The target was a polymerase nucleotidyl transferase domain-containing protein.

Target sequence: MEKNDDLKVQSLAQKIKEKFNPQKVILFGSHANGAPAKGSDIDLLIIMNTNLKPYKQASLIRMFLDDIFGVNYPIDIIVRTPESIEKRLKEGDFFIKNILEEGVPL

Starting minibinder: MVNVKSLSEEEQIEEFKKVFYKVQSQHDLFMVKLFDKLEAQGIDALEKEEELLEIFGKQLIKMMRKKINIDEKILKRAAKKKVKKMYNNFVK

Computed backbone of the complex, before any changes:
């Protein structure tokens, strides 16, 4: 992870934590593995309590980040509740399992 | 408007990605509004995937044409790929 990219990812995560009080923010994908191609997406899994549909909550978080940092970051945001994470793990969801095992908690 | 038609295909795709992030939030809101309408009608978005991907792709292409002058076939392919990822993140 480039030093500048790491600082930007930490700044994004910090703002998310301050505004939305998530249970966890997890970086995954190429940026978590330390070998991102230029222009590759910053992939974030945000585990938080919400009464909103996951896609609505993710959209609100993106709009918040765009408002603070501008629209210059290639960020993909996935929101899941703790209950959804537990259910997916019991059902054998490899995508979620891999993020929890290999992702970088922020 | 960014003109990238003289660039290699790989370079045009990279410029597409840079410009896409400038419209991403607006396109997300378009998707959210449509999903809300489907939910209000009792319609499962997963059962309408092909129709939704076509609608979201056409809207993304329209937004991107205002921002970037890119080869039409590259634009359509890149938009389709991006919309599929966004749809999956939203509903799956």
């Amino acid at each position: 992870m480039e030093k500048n990219d790491d600082l930007k990812v930490q700044s994004l995560a910090q703002k998310i934590k301050e505004k939305f009080n998530p249970q966890k923010v997890i970086l995954f994908g190429s940026h978590a593995n330390g070998a991102p191609a230029k222009g590759s997406d910053i992939d974030l899994l945000i585990i938080m309590n919400t009464n909103l549909k996951p896609y609505k909550q993710a959209s609100l978080i993106r709009m918040f980040l765009d408002d603070i940092f501008g629209v210059n970051y290639p960020i993909d945001i996935i929101v899941r509740t703790p209950e959804s994470i537990e259910k997916r793990l019991k059902e054998g969801d490899f995508f979620i399992k891999n993020i929890l095992e290999e992702g970088v908690p922020l | 408007m960014v003109n990238v038609k003289s660039l290699s295909e790989e370079e045009q795709i990279e410029e597409f990605k840079k410009v896409f992030y400038k419209v991403q939030s607006q396109h997300d809101l378009f998707m959210v509004k449509l999903f809300d309408k489907l939910e209000a009608q009792g319609i499962d978005a997963l059962e309408k995937e092909e129709e939704l991907l076509e609608i979201f792709g056409k809207q993304l292409i329209k937004m991107m044409r205002k921002k970037i002058n890119i080869d039409e076939k590259i634009l359509k392919r890149a938009a389709k790929k991006k919309v599929k990822k966004m749809y999956n993140n939203f509903v799956k």

Nothing here was measured at the bench: the structures and all changes in binding are computed predictions.

## Candidate 1: Q24R/E39D

Both replacements fell on binder helix 1, where Q24 hydrogen-bonded to and lay against target R62, and E39 formed a salt bridge with target K53. Computed binding went up, and this candidate became the template for further replacements.

D39 kept the bridge. R24 added a salt bridge to target D76 and a hydrogen bond to the target's I75 backbone, which may have outweighed the cost of a positive charge beside R62. Neither replacement was tested alone.

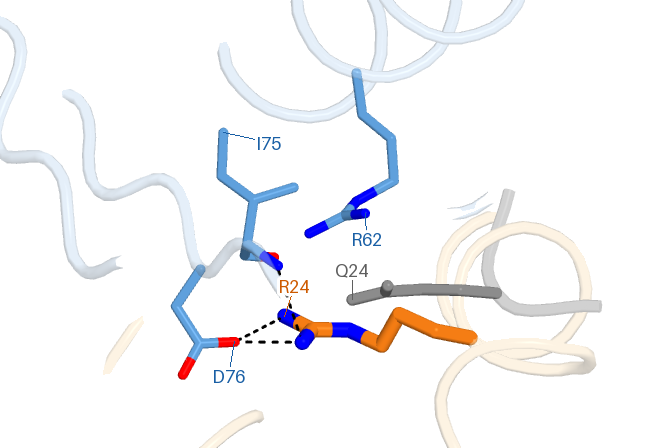
Q24R beside target R62, I75 and D76, with the old side chain gray, the new one orange and target residues blue. Dashes in these pictures mark polar contacts in a single prediction; a bond that most other predictions lack is treated as absent in the text.

## Candidate 2: Y21S/K22N/R24D/D39L

On helix 1, Y21 hydrogen-bonded to target D41 and rested on Y73 and P74, while K22 grazed target N72. Binder R24 and D39 held the bridges just described. The candidate scored far below the template, with no reliable bound pose. Lost aromatic packing, two lost bridges and an acid near target D76 could all have contributed.

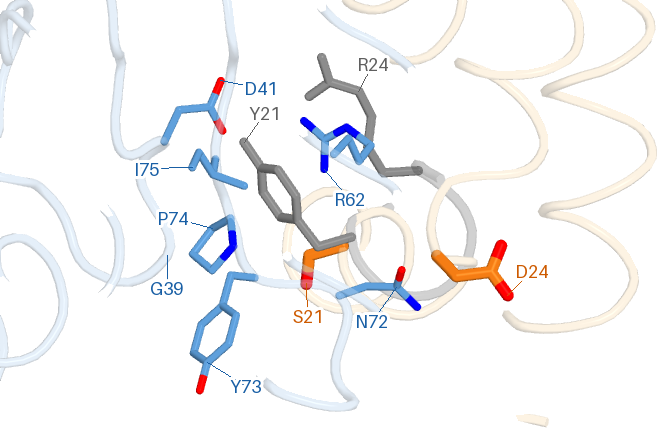
Y21S and R24D laid onto the template's pose, near target D41, R62, Y73 and P74.

## Candidate 3: D36Q

Binder D36, on helix 1, hydrogen-bonded to target Y55 and paired with target K56. With glutamine there, predicted binding was much weaker, and the binder could not be placed with confidence. Glutamine can hydrogen-bond but carries no charge, so the attraction to K56 was probably the important loss.

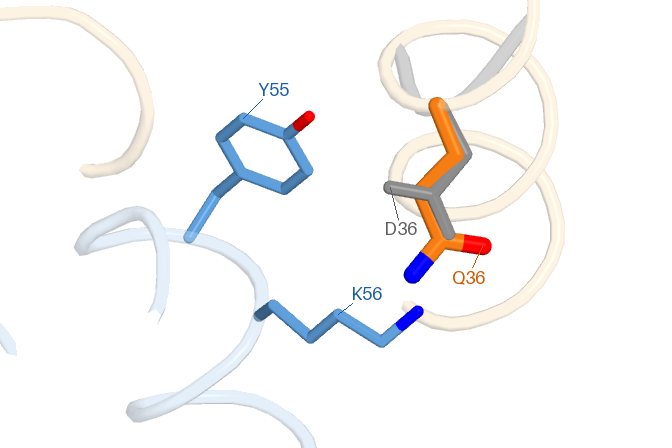
D36Q laid onto the template's pose, with target Y55 and K56.

## Candidate 4: Y21N/R24G/L46E/K76E

Binder Y21 and R24 engaged target D41, R62 and the stretch from Y73 to D76. Binder L46 (helix 2) and K76 (helix 3) had no consistent partner on the target. Computed binding fell sharply, leaving no trustworthy pose. Removing two large interface side chains seemed the likeliest cause, and glycine may also have loosened the helix.

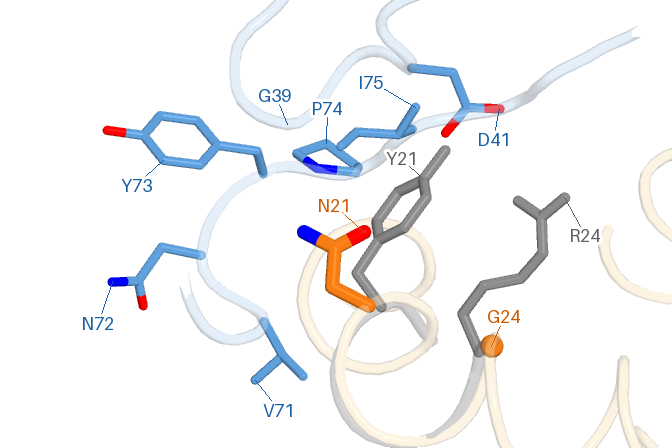
Y21N and R24G near target D41, Y73, P74 and I75.

## Candidate 5: F90L

Near the end of binder helix 3, F90 leaned on target Y55. The leucine candidate scored level with the template and was not kept. L90 also met Y55, suggesting that an aliphatic side chain could serve here as well as a ring.

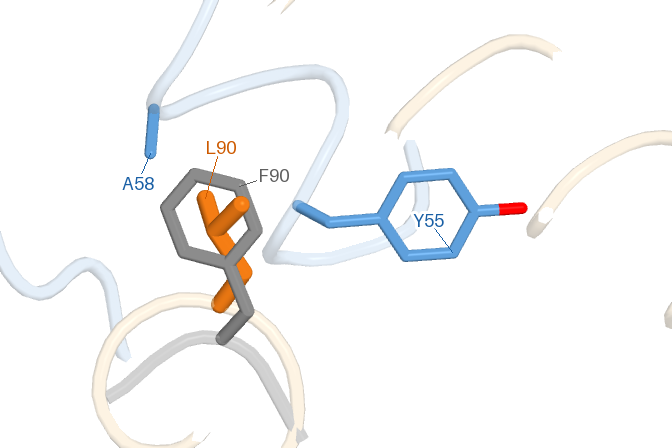
F90L with target Y55 and A58.

## Candidate 6: D36E

Binder D36, the partner of target Y55 and K56, was lengthened by one methylene. Predicted binding was essentially unchanged, so the template stood. E36 kept the K56 bridge, while the hydrogen bond to Y55 passed to binder D39. Glutamate and glutamine are nearly the same size, so the contrast with D36Q pointed to charge as the requirement.

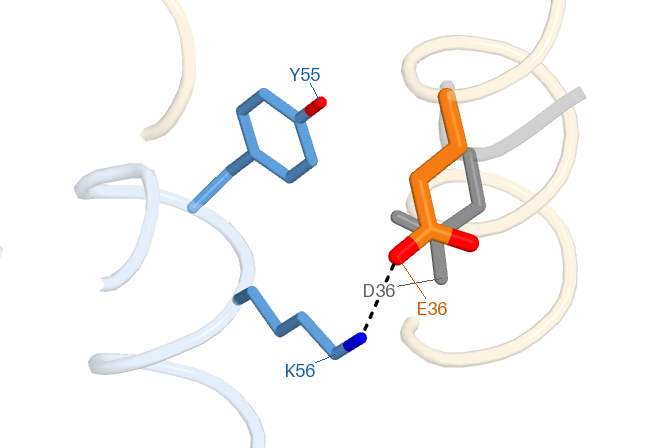
D36E with target Y55 and K56.

## Candidate 7: D36V/F90D

Binder D36 and F90 both touched target Y55, and D36 also bridged to K56. The pair of replacements was predicted to destabilize the complex severely, and no dependable pose emerged. Valine removed the acid at 36, which might have been enough by itself. Aspartate at 90 also put a charge, costly to bury, where a hydrophobic group had been.

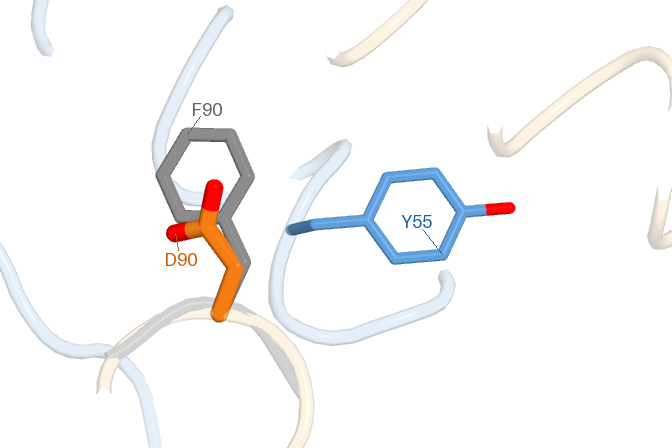
F90D laid onto the template's pose, beside target Y55.

## Candidate 8: F35M/D36K

On helix 1, F35 lay against target Y55, next to the bridge from binder D36 to target K56. Computed binding dropped steeply, and the docking became uncertain. Lysine at 36 would be expected to repel K56, while methionine's share could not be separated out.

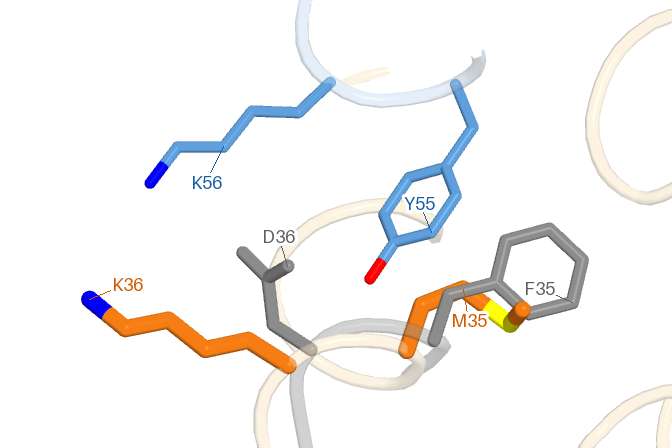
F35M and D36K with target Y55 and K56.

## Candidate 9: Y21V/R24Q/D36E/F90L

These replacements spanned the interface. Binder Y21 touched target D41, Y73 and P74, R24 touched target R62, I75 and D76, and D36 and F90 shared target Y55, with D36 also reaching K56. The candidate scored above the template and replaced it.

V21 gave up the D41 hydrogen bond but nestled against target N72, Y73 and P74. Q24 stayed against R62 and hydrogen-bonded to D76 and the I75 backbone, plausibly keeping arginine's advantages without the repulsion. E36 retained its bridge. Binder E36, D39 and L90 all pressed on Y55, with new hydrogen bonds from D39 and between the L90 and Y55 backbones. Since D36E and F90L had each been neutral alone, the gain probably came from position 21, position 24 or the combination.

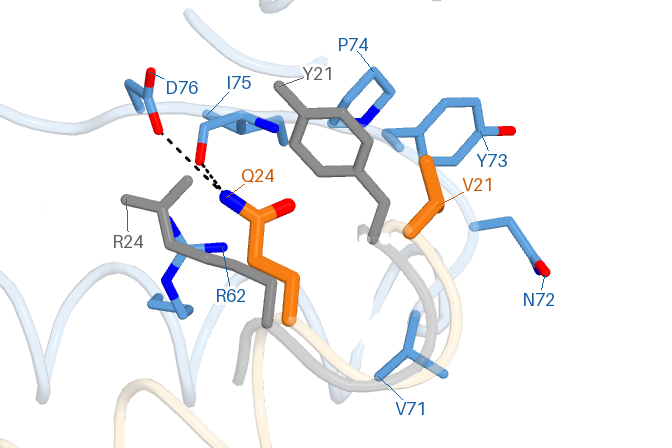
Y21V and R24Q with target R62 and the segment from V71 to D76.

## Candidate 10: S25Y/E36V

On helix 1, S25 hydrogen-bonded to target D66, and E36 contacted target Y55 and K56. Predicted binding was far weaker, without a credible pose. Position 36 had again lost its acid, and tyrosine may have been too bulky for serine's place against the target helix.

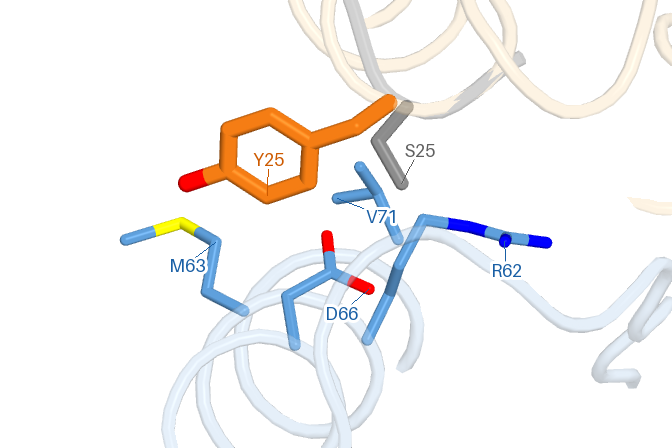
S25Y laid onto the template's pose, near target R62, M63 and D66.

## Candidate 11: D39N/K82I

Binder D39 bridged to target K53 and contacted Y55, while K82 on helix 3 bridged to target D41. This candidate scored far below the template and could not be docked reliably. Two salt bridges had been removed together, so either loss could have been responsible.

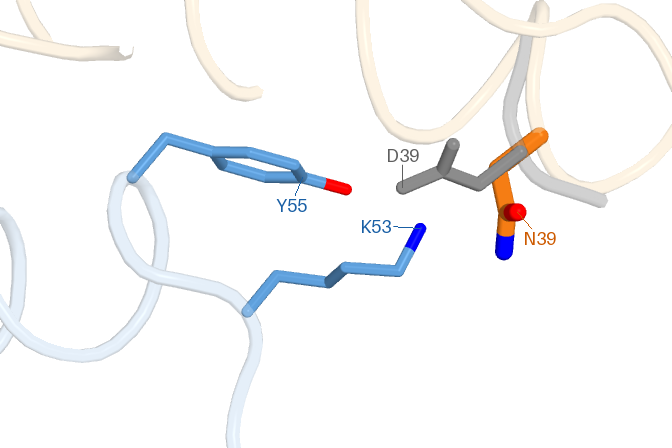
D39N laid onto the template's pose, with target K53 and Y55.

## Candidate 12: D28I

On helix 1, D28 lay against target R62, though it no longer made the salt bridge seen in the starting design. Computed binding rose substantially, and I28 entered the template.

Isoleucine also sat against R62. Binder S25 now contacted and hydrogen-bonded to that arginine, and binder K22 gained a hydrogen bond to target N72. Arginine has a long aliphatic stem, and covering it with a hydrophobic group was probably more favorable than partly burying an unpaired carboxylate.

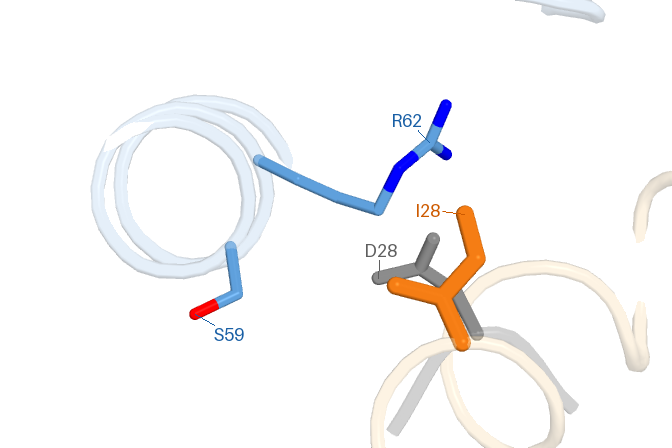
D28I with target S59 and R62.

## Candidate 13: K82E

This replacement reversed the charge of binder K82, the salt-bridge partner of target D41. It was predicted to destabilize the complex greatly, and the pose was unresolved. Glutamate presumably repelled D41, which also cast suspicion on K82I in candidate 11.

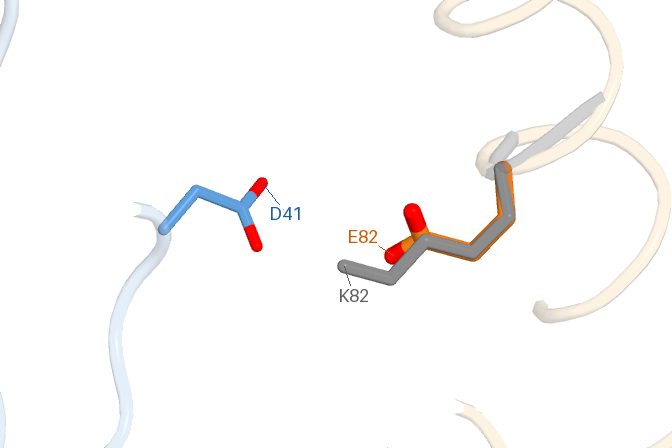
K82E laid onto the template's pose, beside target D41.

## Candidate 14: L29K/F35L/A45L/A79V

On helix 1, L29 rested on target M63 and F35 on target Y55. Binder A45 (helix 2) and A79 (helix 3) made no persistent contact with the target. Computed binding went down, and the template was retained.

K29 and L35 kept the same partners, L45 reached Y55, and V79 still had none. Binder V32 and E36 gained packing against target S59 and K56, respectively, but K22 lost its bond to N72 and S25 its packing against R62. Those losses, or a charge beside methionine, may have outweighed the gains.

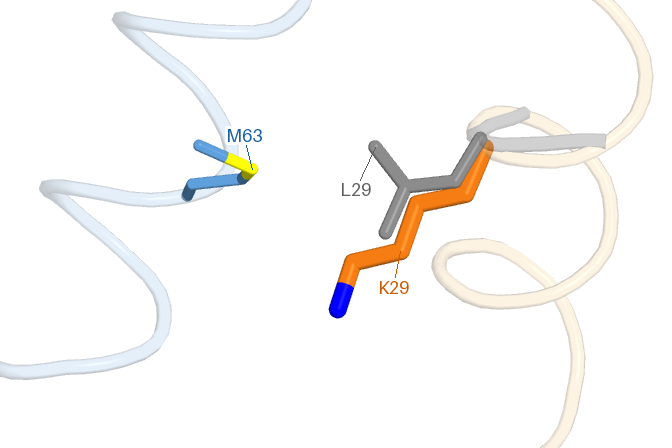
L29K with target M63.

## Candidate 15: E14L/D39N

On helix 1, E14 only brushed target K38, whereas D39 bridged to target K53 and both lay against and hydrogen-bonded to Y55. Predicted binding was stronger, and both replacements were carried forward.

L14 settled against K38, probably along the lysine's hydrocarbon stem. N39 scarcely reached K53 or Y55, and binder E36 lost its packing against Y55. The contacts made L14 the likelier source of the gain, although it was not isolated. The acid at 39 was evidently dispensable here, further implicating K82I in candidate 11.

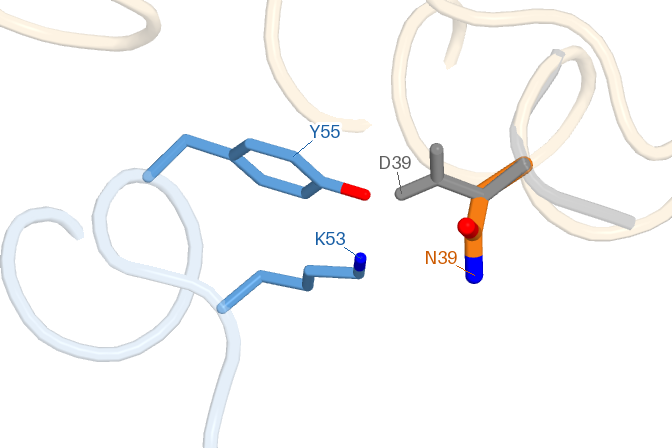
D39N with target K53 and Y55.

## Candidate 16: L29I/N39Q

Binder L29 lay against target M63, and N39 was at the edge of contact with target K53 and Y55. The candidate scored far below the template. Yet I29 still met M63, and Q39 gained packing against K53 and a hydrogen bond to Y55. The contacts did not explain the drop.

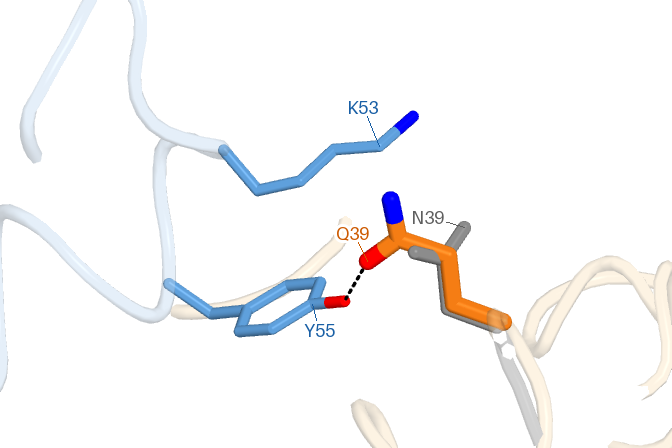
N39Q with target K53 and Y55.

## What the predictions favored

Candidate 15 was the best overall, with far stronger predicted binding than the start, from which it differed by E14L/Y21V/D28I/D36E/E39N/F90L. Its interface was modelled with confidence.

Final sequence: MVNVKSLSEEEQILEFKKVFVKVQSQHILFMVKLFEKLNAQGIDALEKEEELLEIFGKQLIKMMRKKINIDEKILKRAAKKKVKKMYNNLVK

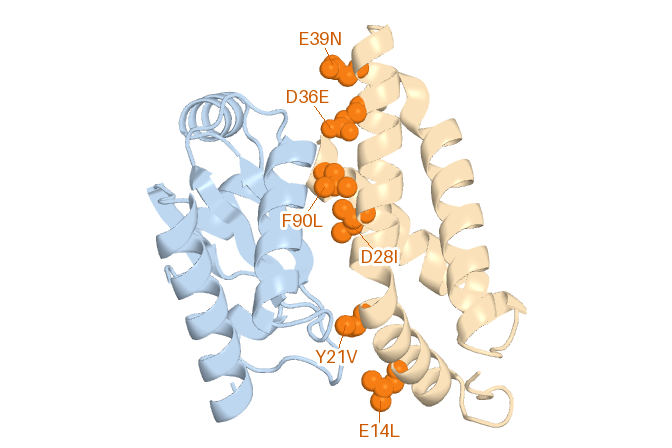
The final complex, with the target pale blue, the binder pale orange and side chains that differ from the start as orange spheres.

The predictions most clearly favored an acid at binder position 36, either aspartate or glutamate, facing target K56, and lysine at 82 facing target D41. Binder K85 also bridged to target D41, D43 and D76, but was never varied. Not every target charge called for its opposite: isoleucine at 28 scored far above aspartate against R62, and the best design placed L14 against K38 and a neutral N39 near K53.

Around target Y55, the favored binder offered hydrophobic V32, F35 and L90, with phenylalanine comparable at 90. Binder V21 covered the target's loop from N72 to P74, and L29 covered M63. Neutral polar residues supplied hydrogen bonds, Q24 to target I75 and D76, and S25 to target R62 and D66.

The predictions argued against removing or reversing the charge at 36 or 82. With less certainty, because these came in combinations, they also disfavored small polar residues at 21, aspartate or glycine at 24, tyrosine at 25, lysine or isoleucine at 29, glutamine at 39 and an acid at 90.